# Mutations at the interface of a nanobody and a Spirosoma ArsR/SmtB regulator

A lone aspartate stood out among the leucines, valines and glutamines of the largely helical binding site. The target was a metalloregulator of the ArsR/SmtB transcription factor family from an unclassified Spirosoma, and the binder was a nanobody (VHH).

Target sequence: MPNLSIDRAADVLKAVAHPSRIRIVLALTQQASINVSSLQQQLQLEQSLLSQHLTKLKDKKILISQRQGSEIYYSLADPTVVDVLQLMLILTESKRKHRV

Starting nanobody: QVQLQESGGGLVQAGGSLRLSCKASGIIISSAVMTWYRQAPGKERELVALIATHGLTYTVDSVKGRFTISRDNVQNTVYLEMNNLKPEDTAVYYCNAEDTLGLGGYWGQGTQVTVSS

Here is the predicted structure of the unmutated complex.
């Protein structure tokens, strides 16, 4: 009876429960890794705010970071969280966006 | 320019099978959520199945166990394998691609599936 997945699932859900953090995670579907300045440009977030969001996601092991030269790059530690967010977005959108 | 082309529909007897295809151009299907919808006459368009960018699949309860979504990234094509078809599956089936940055969804023209008893 594995219930340790429930605590981890709750941590992941809490960590991604913010529009900016969802956008960060989804941006990494388009690029396998991305540095902070490129992500800032894509999301139009102030750098200190973006850094706080990245730290929260990294602390919960949703992102990992790696230095490449003078830049720090972020990537998904496990891409399955993307699929969950995509499912949630599609299921909520299907009732409204595609009624024709 | 993104284009989605459905094919594989037709007339089939109840209990039969069909495989729908959705060939994409102008978009890489592994970078989008690919979805099959259907619309029966007089009804709202409804979700049938989806495959997310990293391979998670979801199928609605009414077709679970009978329909399977899959994709071939080399051919840039999404499939809906439809088994044990029932008359209530009769509808126009549409392929949809939604990119993850919210740039909008793309729709195919639809393919008719008709299941006779």
């Amino acid at each position: 009876m594995p219930n340790l997945s429930i605590d981890r699932a709750a941590d992941v859900l809490k960590a991604v429960a913010h529009p900016s953090r969802i956008r960060i995670v989804l941006a990494l579907t388009q690029q396998a890794s991305i540095n902070v300045s490129s992500l800032q440009q894509q999301l139009q977030l102030e750098q200190s705010l973006l850094s706080q969001h990245l730290t929260k996601l990294k602390d919960k092991k949703i992102l990992i970071s790696q230095r490449q030269g003078s830049e720090i790059y972020y990537s998904l530690a496990d891409p399955t969280v993307v699929d969950v967010l995509q499912l949630m977005l599609i299921l909520t959108e299907s009732k409204r966006k595609h009624r024709v | 320019q993104v284009q989605l082309q459905e094919s594989g529909g037709g007339l089939v007897q109840a209990g039969g099978s069909l495989r729908l295809s959705c060939k994409a151009s102008g978009i890489i299907i592994s970078s989008a959520v690919m979805t099959w919808y259907r619309q029966a006459p007089g009804k709202e368009r409804e979700l049938v199945a989806l495959i997310a960018t990293h391979g998670l699949t979801y199928t609605v309860d009414s077709v679970k166990g009978r329909f399977t979504i899959s994709r071939d990234n080399v051919q840039n094509t999404v499939y809906l394998e439809m088994n044990n078809l029932k008359p209530e599956d009769t509808a126009v089936y549409y392929c949809n691609a939604e990119d993850t940055l919210g740039l909008g969804g793309y729709w195919g023209q639809g393919t008719q599936v008709t299941v006779s008893s």

All structures and outcomes came from computational prediction of the interface, not from measurement. Numbering is sequential along each chain, with no antibody scheme applied.

In the starting model, the nanobody's CDR2 hydrogen-bonded to that aspartate, target D83, and to target Q86, while covering L87, I90 and L91. CDR3 reached target L26, T29 and Q30. Every mutation was in the nanobody, and each design was compared with the parent sequence, meaning the best so far.

## S31I + L50V + G105D

S31I + L50V + G105D, placed in the starting sequence, shifted predicted binding favorably and gave the new parent. V50 kept leucine's contacts with target L87 and I90, and binder L56 gained target V84. I31 grazed target T29 and Q30, and D105 grazed K97. These modest changes singled out no one mutation.

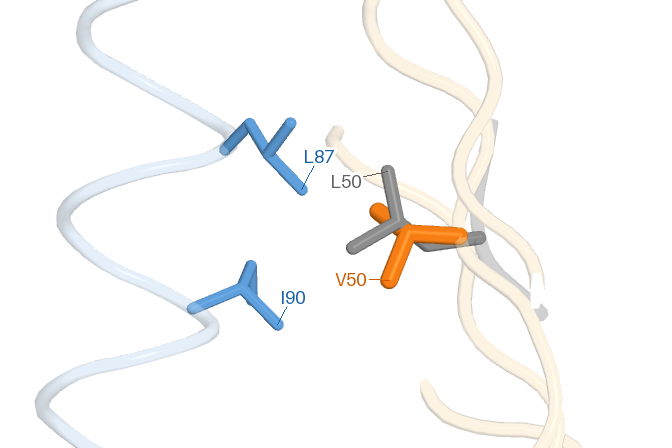
L50V beside target L87 and I90, with the old side chain gray, the new one orange and target residues blue. Dashes in these pictures mark polar contacts in a single prediction; a bond that most other predictions lack is treated as absent in the text.

## L56N + D99Y

Given L56N + D99Y, the design was expected to roughly equal the parent sequence, which stayed in place. N56 added a hydrogen bond to target D83 but gave up leucine's packing on V84, perhaps an even trade. Y99, like the aspartate, only brushed target Q30.

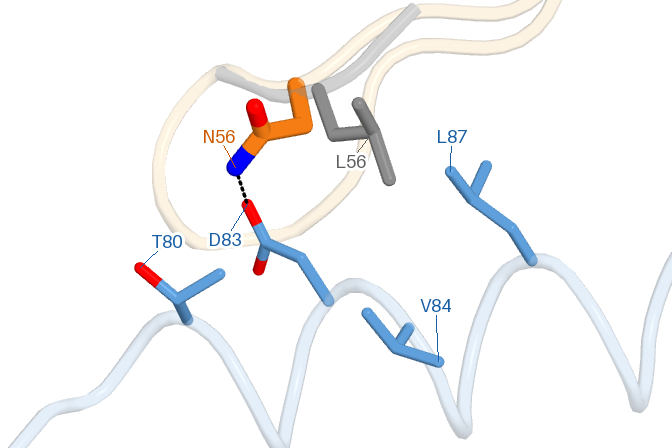
L56N with target D83, V84 and L87.

## E98L + G102Y

The E98L + G102Y design was predicted to bind more tightly than the parent sequence and replaced it. Binder E98 had lain near target E93, so leucine may have relieved charge repulsion, while lightly touching target L89 and I90. Y102 made marginal contact with target Q42, where glycine had made no steady contact.

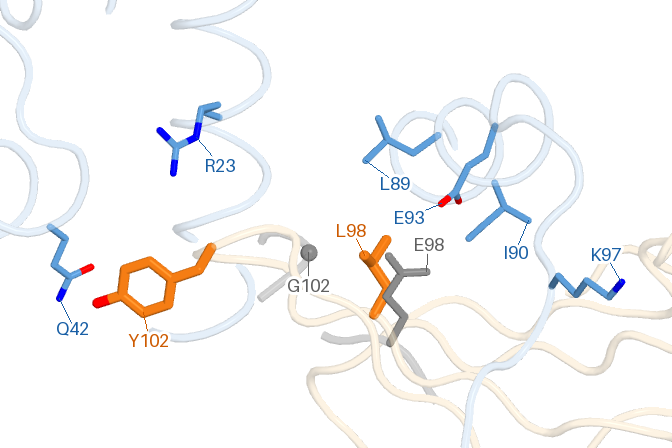
E98L + G102Y with target Q42, L89, I90 and E93.

## V50L + L101Y

Relative to the parent sequence, V50L + L101Y left the modelled association about the same and was not kept. Y101 retained leucine's contacts, added target L26 and hydrogen-bonded to Q42. L50 met the same residues as valine, but binder L47 lost target I90 and A52 lost Q86, possibly offsetting the gains.

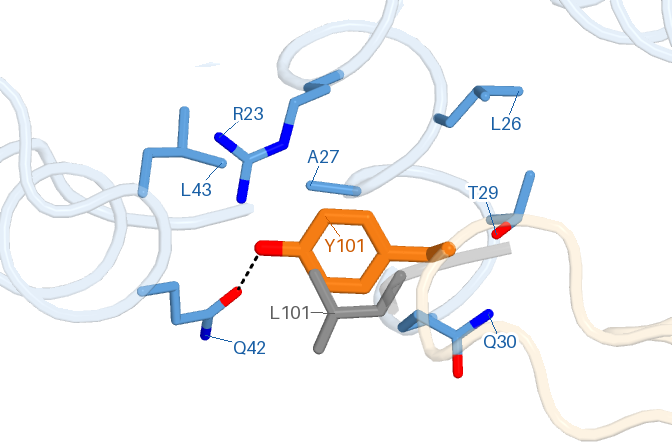
L101Y with target L26, A27, Q30 and Q42.

## I31E + V50W + D105Y

In silico, I31E + V50W + D105Y lowered affinity sharply and was discarded. No reliable bound arrangement emerged, so explanations were tentative. Tryptophan may have been too bulky against target L87 and I90. The design also put a charge where I31 had packed on target Q30 and removed the salt bridge from D105 to target R96.

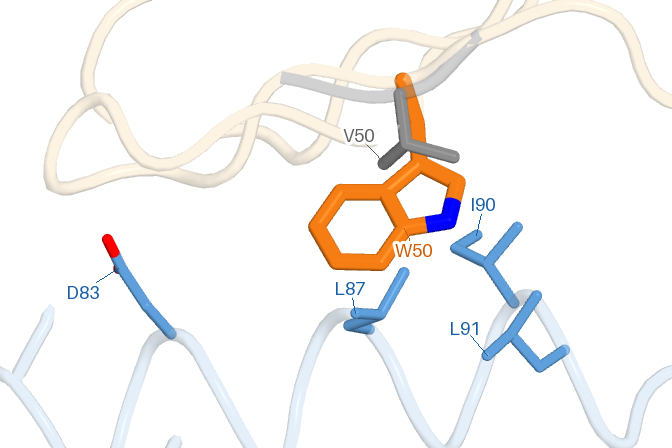
V50W laid onto the parent's pose, with target L87 and I90.

## A32Y + L101Y + L103Q

Introducing A32Y + L101Y + L103Q produced a large favorable shift in predicted binding, and this became the parent. Y101 lay against target L26, A27, Q30 and L43 and hydrogen-bonded to Q42, suiting a patch of mixed polarity. Binder T100 gained a hydrogen bond to target Q86 while losing one to Q30. Neither Y32 nor Q103 held a steady contact. Because Y101 had brought no net gain alongside V50L, the contacts did not fully explain the improvement.

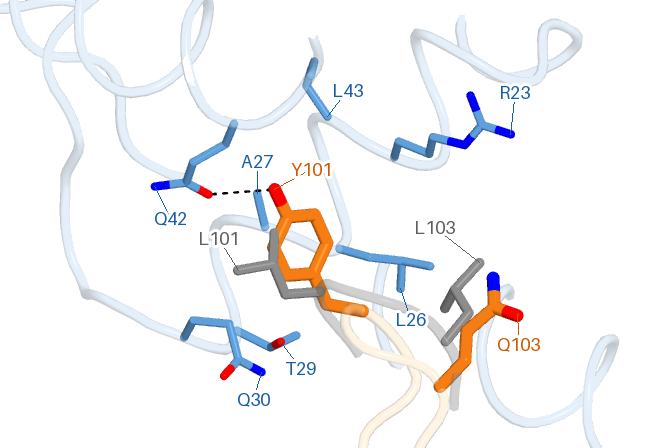
L101Y + L103Q with target L26, A27, Q30, Q42 and L43.

## T53I + Y58L + Y101L

With T53I + Y58L + Y101L, the design was expected to fall short of the parent sequence and was dropped. I53 reached target T29 and V82 but lacked the hydroxyl that had bonded to Q86. L58 kept target L91 and lost L87. L101 held only target L26 and A27, although binder Y102 took up a hydrogen bond to Q42. Any of these losses could have contributed.

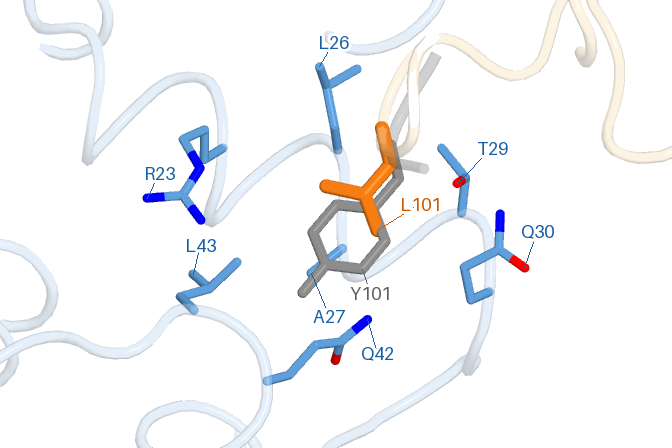
Y101L with target L26, A27, Q30, Q42 and L43.

## T53S + Y58P + T100V

The T53S + Y58P + T100V design was computed to bind far less tightly than the parent sequence and was set aside. Its placement on the target was uncertain. Both threonines had packed against and hydrogen-bonded to target Q86; serine lacks threonine's methyl group, and valine its hydroxyl. Proline also removed the ring covering target L87 and L91 and may have distorted the strand.

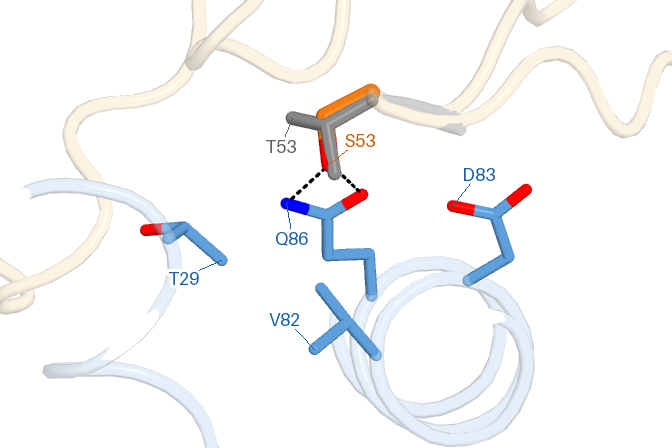
T53S with target T29, V82, D83 and Q86.

## V33Y + Y58F

Compared with the parent sequence, V33Y + Y58F greatly weakened the predicted association and was not retained. No dependable complex was obtained. V33 had nestled against target Q86 and I90, where tyrosine may not have fitted. F58 lacked only a hydroxyl, but its effect could not be separated.

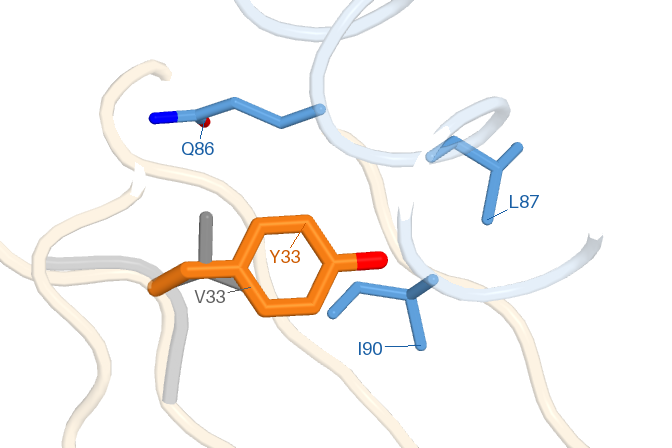
V33Y with target Q86, L87 and I90.

## H54N + Y58I

In the calculations, H54N + Y58I reduced affinity severely, and the parent stood. The design had no trustworthy docked structure. H54 had lain on target P79 and V82 and bonded to D83, while Y58 had spanned L87 and L91. Both rings were lost together, leaving the cause unresolved.

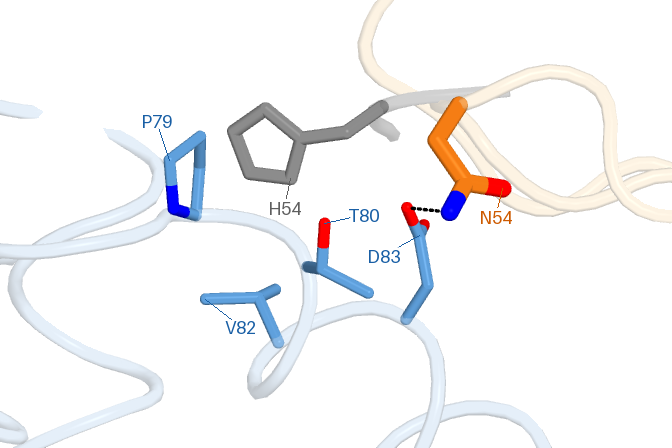
H54N with target P79, V82 and D83.

## H54G + D99N

Placed in the parent sequence, H54G + D99N shifted modelled binding favorably, and both mutations were carried forward. G54 kept the backbone hydrogen bond to target D83, so histidine's side-chain contacts appeared dispensable. N99 bonded to target Q30 as aspartate had, and binder I31 gained packing and a backbone hydrogen bond there. Glycine's flexibility or the removed charge may have helped the loops settle.

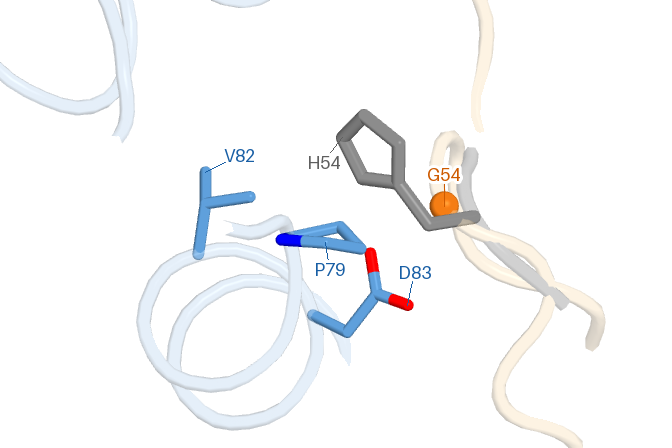
H54G with target P79, V82 and D83.

## I28D + S30R + V50L

Given I28D + S30R + V50L, the design was expected to about match the parent sequence and was not adopted. Binder positions 28 and 30 had no steady target contact before or after. L50 still met target L87 and I90, while binder L56 lost V84 and L87 with little apparent cost.

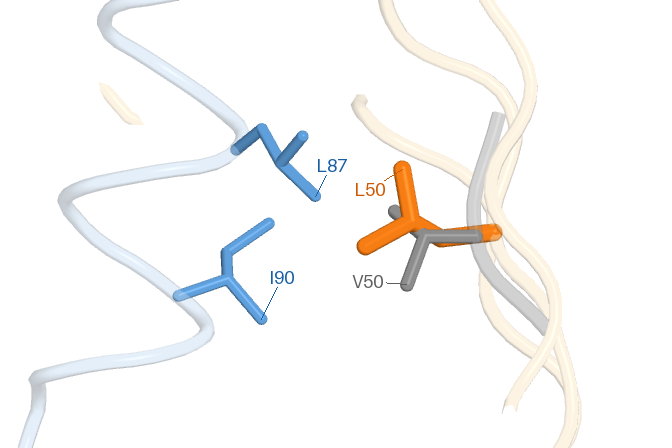
V50L with target L87 and I90.

## A52N + T53L

The A52N + T53L design was predicted to bind much more weakly than the parent sequence and was abandoned. Its binding mode could not be settled. Asparagine may have crowded target D83, against which the small A52 had rested, and leucine could not supply threonine's side-chain hydrogen bond to Q86.

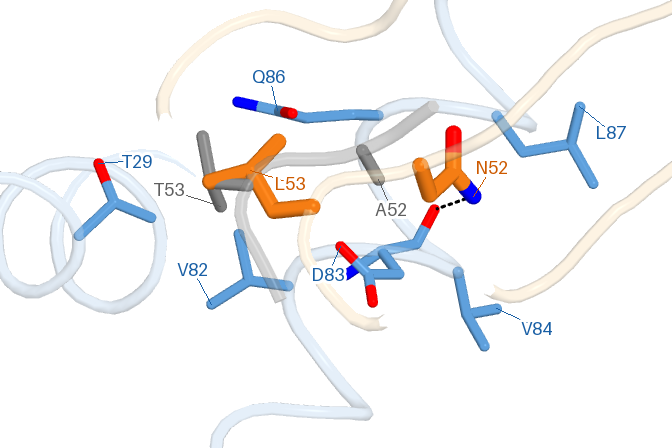
A52N + T53L with target V82, D83 and Q86.

## S30R + V50L + G104T

Against the parent sequence, S30R + V50L + G104T scarcely altered the computed association, and the parent was kept. R30 and T104 formed no lasting target contacts. L50 again covered target L87 and I90, suggesting that either aliphatic residue fitted there.

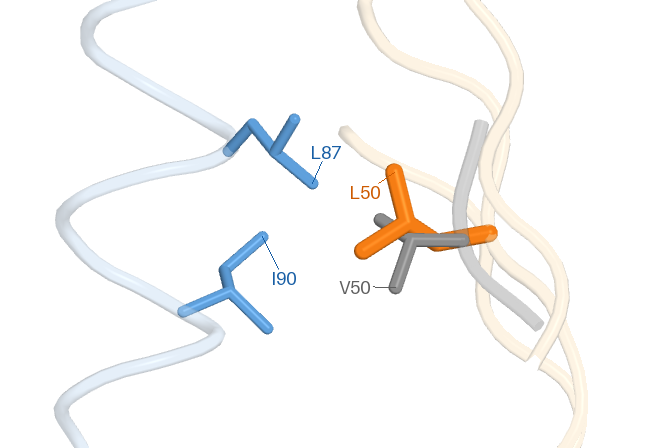
V50L beside target L87 and I90.

## T35P + L56K + N99G

In silico, T35P + L56K + N99G lowered affinity steeply and was rejected. No convincing complex formed in the model. Lysine might have paired with target D83, but it replaced a leucine that also covered nonpolar V84 and L87. Glycine removed the side chain bonded to target Q30, and proline may have disrupted the strand at position 35, which had only skimmed I90.

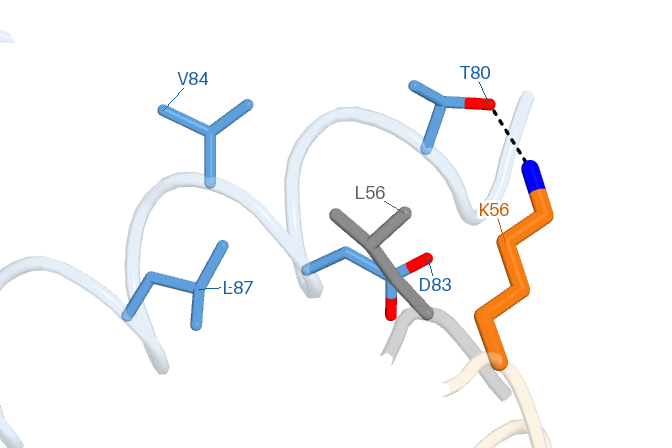
L56K with target D83, V84 and L87.

## V50L + G54F + N99D

Adding V50L + G54F + N99D left predicted binding about where it was, and the parent sequence remained. F54 kept the backbone bond to target D83 and packed on T29, L76, P79 and V82. L50 and D99 preserved their predecessors' contacts, but binder I31 lost its hold on target Q30, possibly cancelling any benefit from the ring.

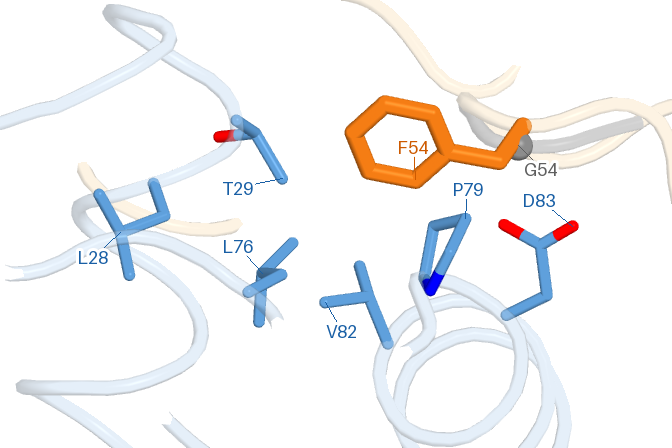
G54F with target T29, L76, P79, V82 and D83.

## What the predictions favored

The best design overall carried S31I + A32Y + L50V + H54G + E98L + D99N + L101Y + G102Y + L103Q + G105D. It had a confidently modelled interface and far better predicted binding than the start.

Final nanobody: QVQLQESGGGLVQAGGSLRLSCKASGIIISIYVMTWYRQAPGKERELVAVIATGGLTYTVDSVKGRFTISRDNVQNTVYLEMNNLKPEDTAVYYCNALNTYYQGDYWGQGTQVTVSS

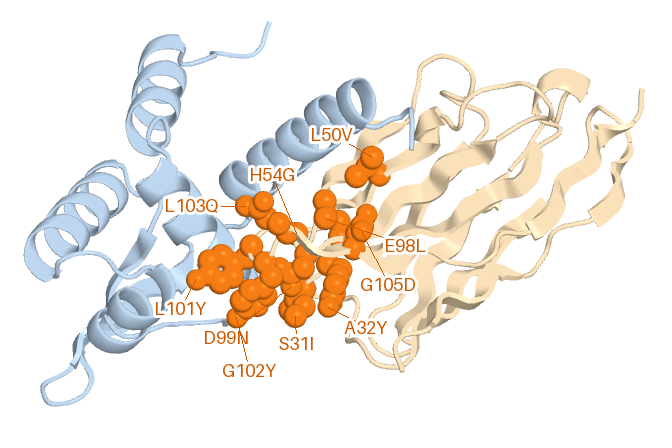
The whole final complex, with the target pale blue, the binder pale orange and side chains that differ from the start as orange spheres.

The predictions favored a compact CDR2, with small A52 against target D83 and the backbone of positions 54 to 56 hydrogen-bonded to it. Position 54 accommodated glycine, histidine or phenylalanine. Threonines at 53 and 100 both bonded to target Q86. The nonpolar face of target L87, I90 and L91 suited V33, valine or leucine at 50, Y58 and an uncharged L98. Around target Q30, the models favored I31, a hydrogen-bonding side chain at 99, and Y101 reaching from L26 to Q42.

The predictions argued against large aromatics at binder positions 33 and 50, prolines at 35 and 58, asparagine at 52, lysine at 56, and replacement of T53, T100 or Y58. Each of these was tested only alongside other mutations, so the individual penalties remained inferences.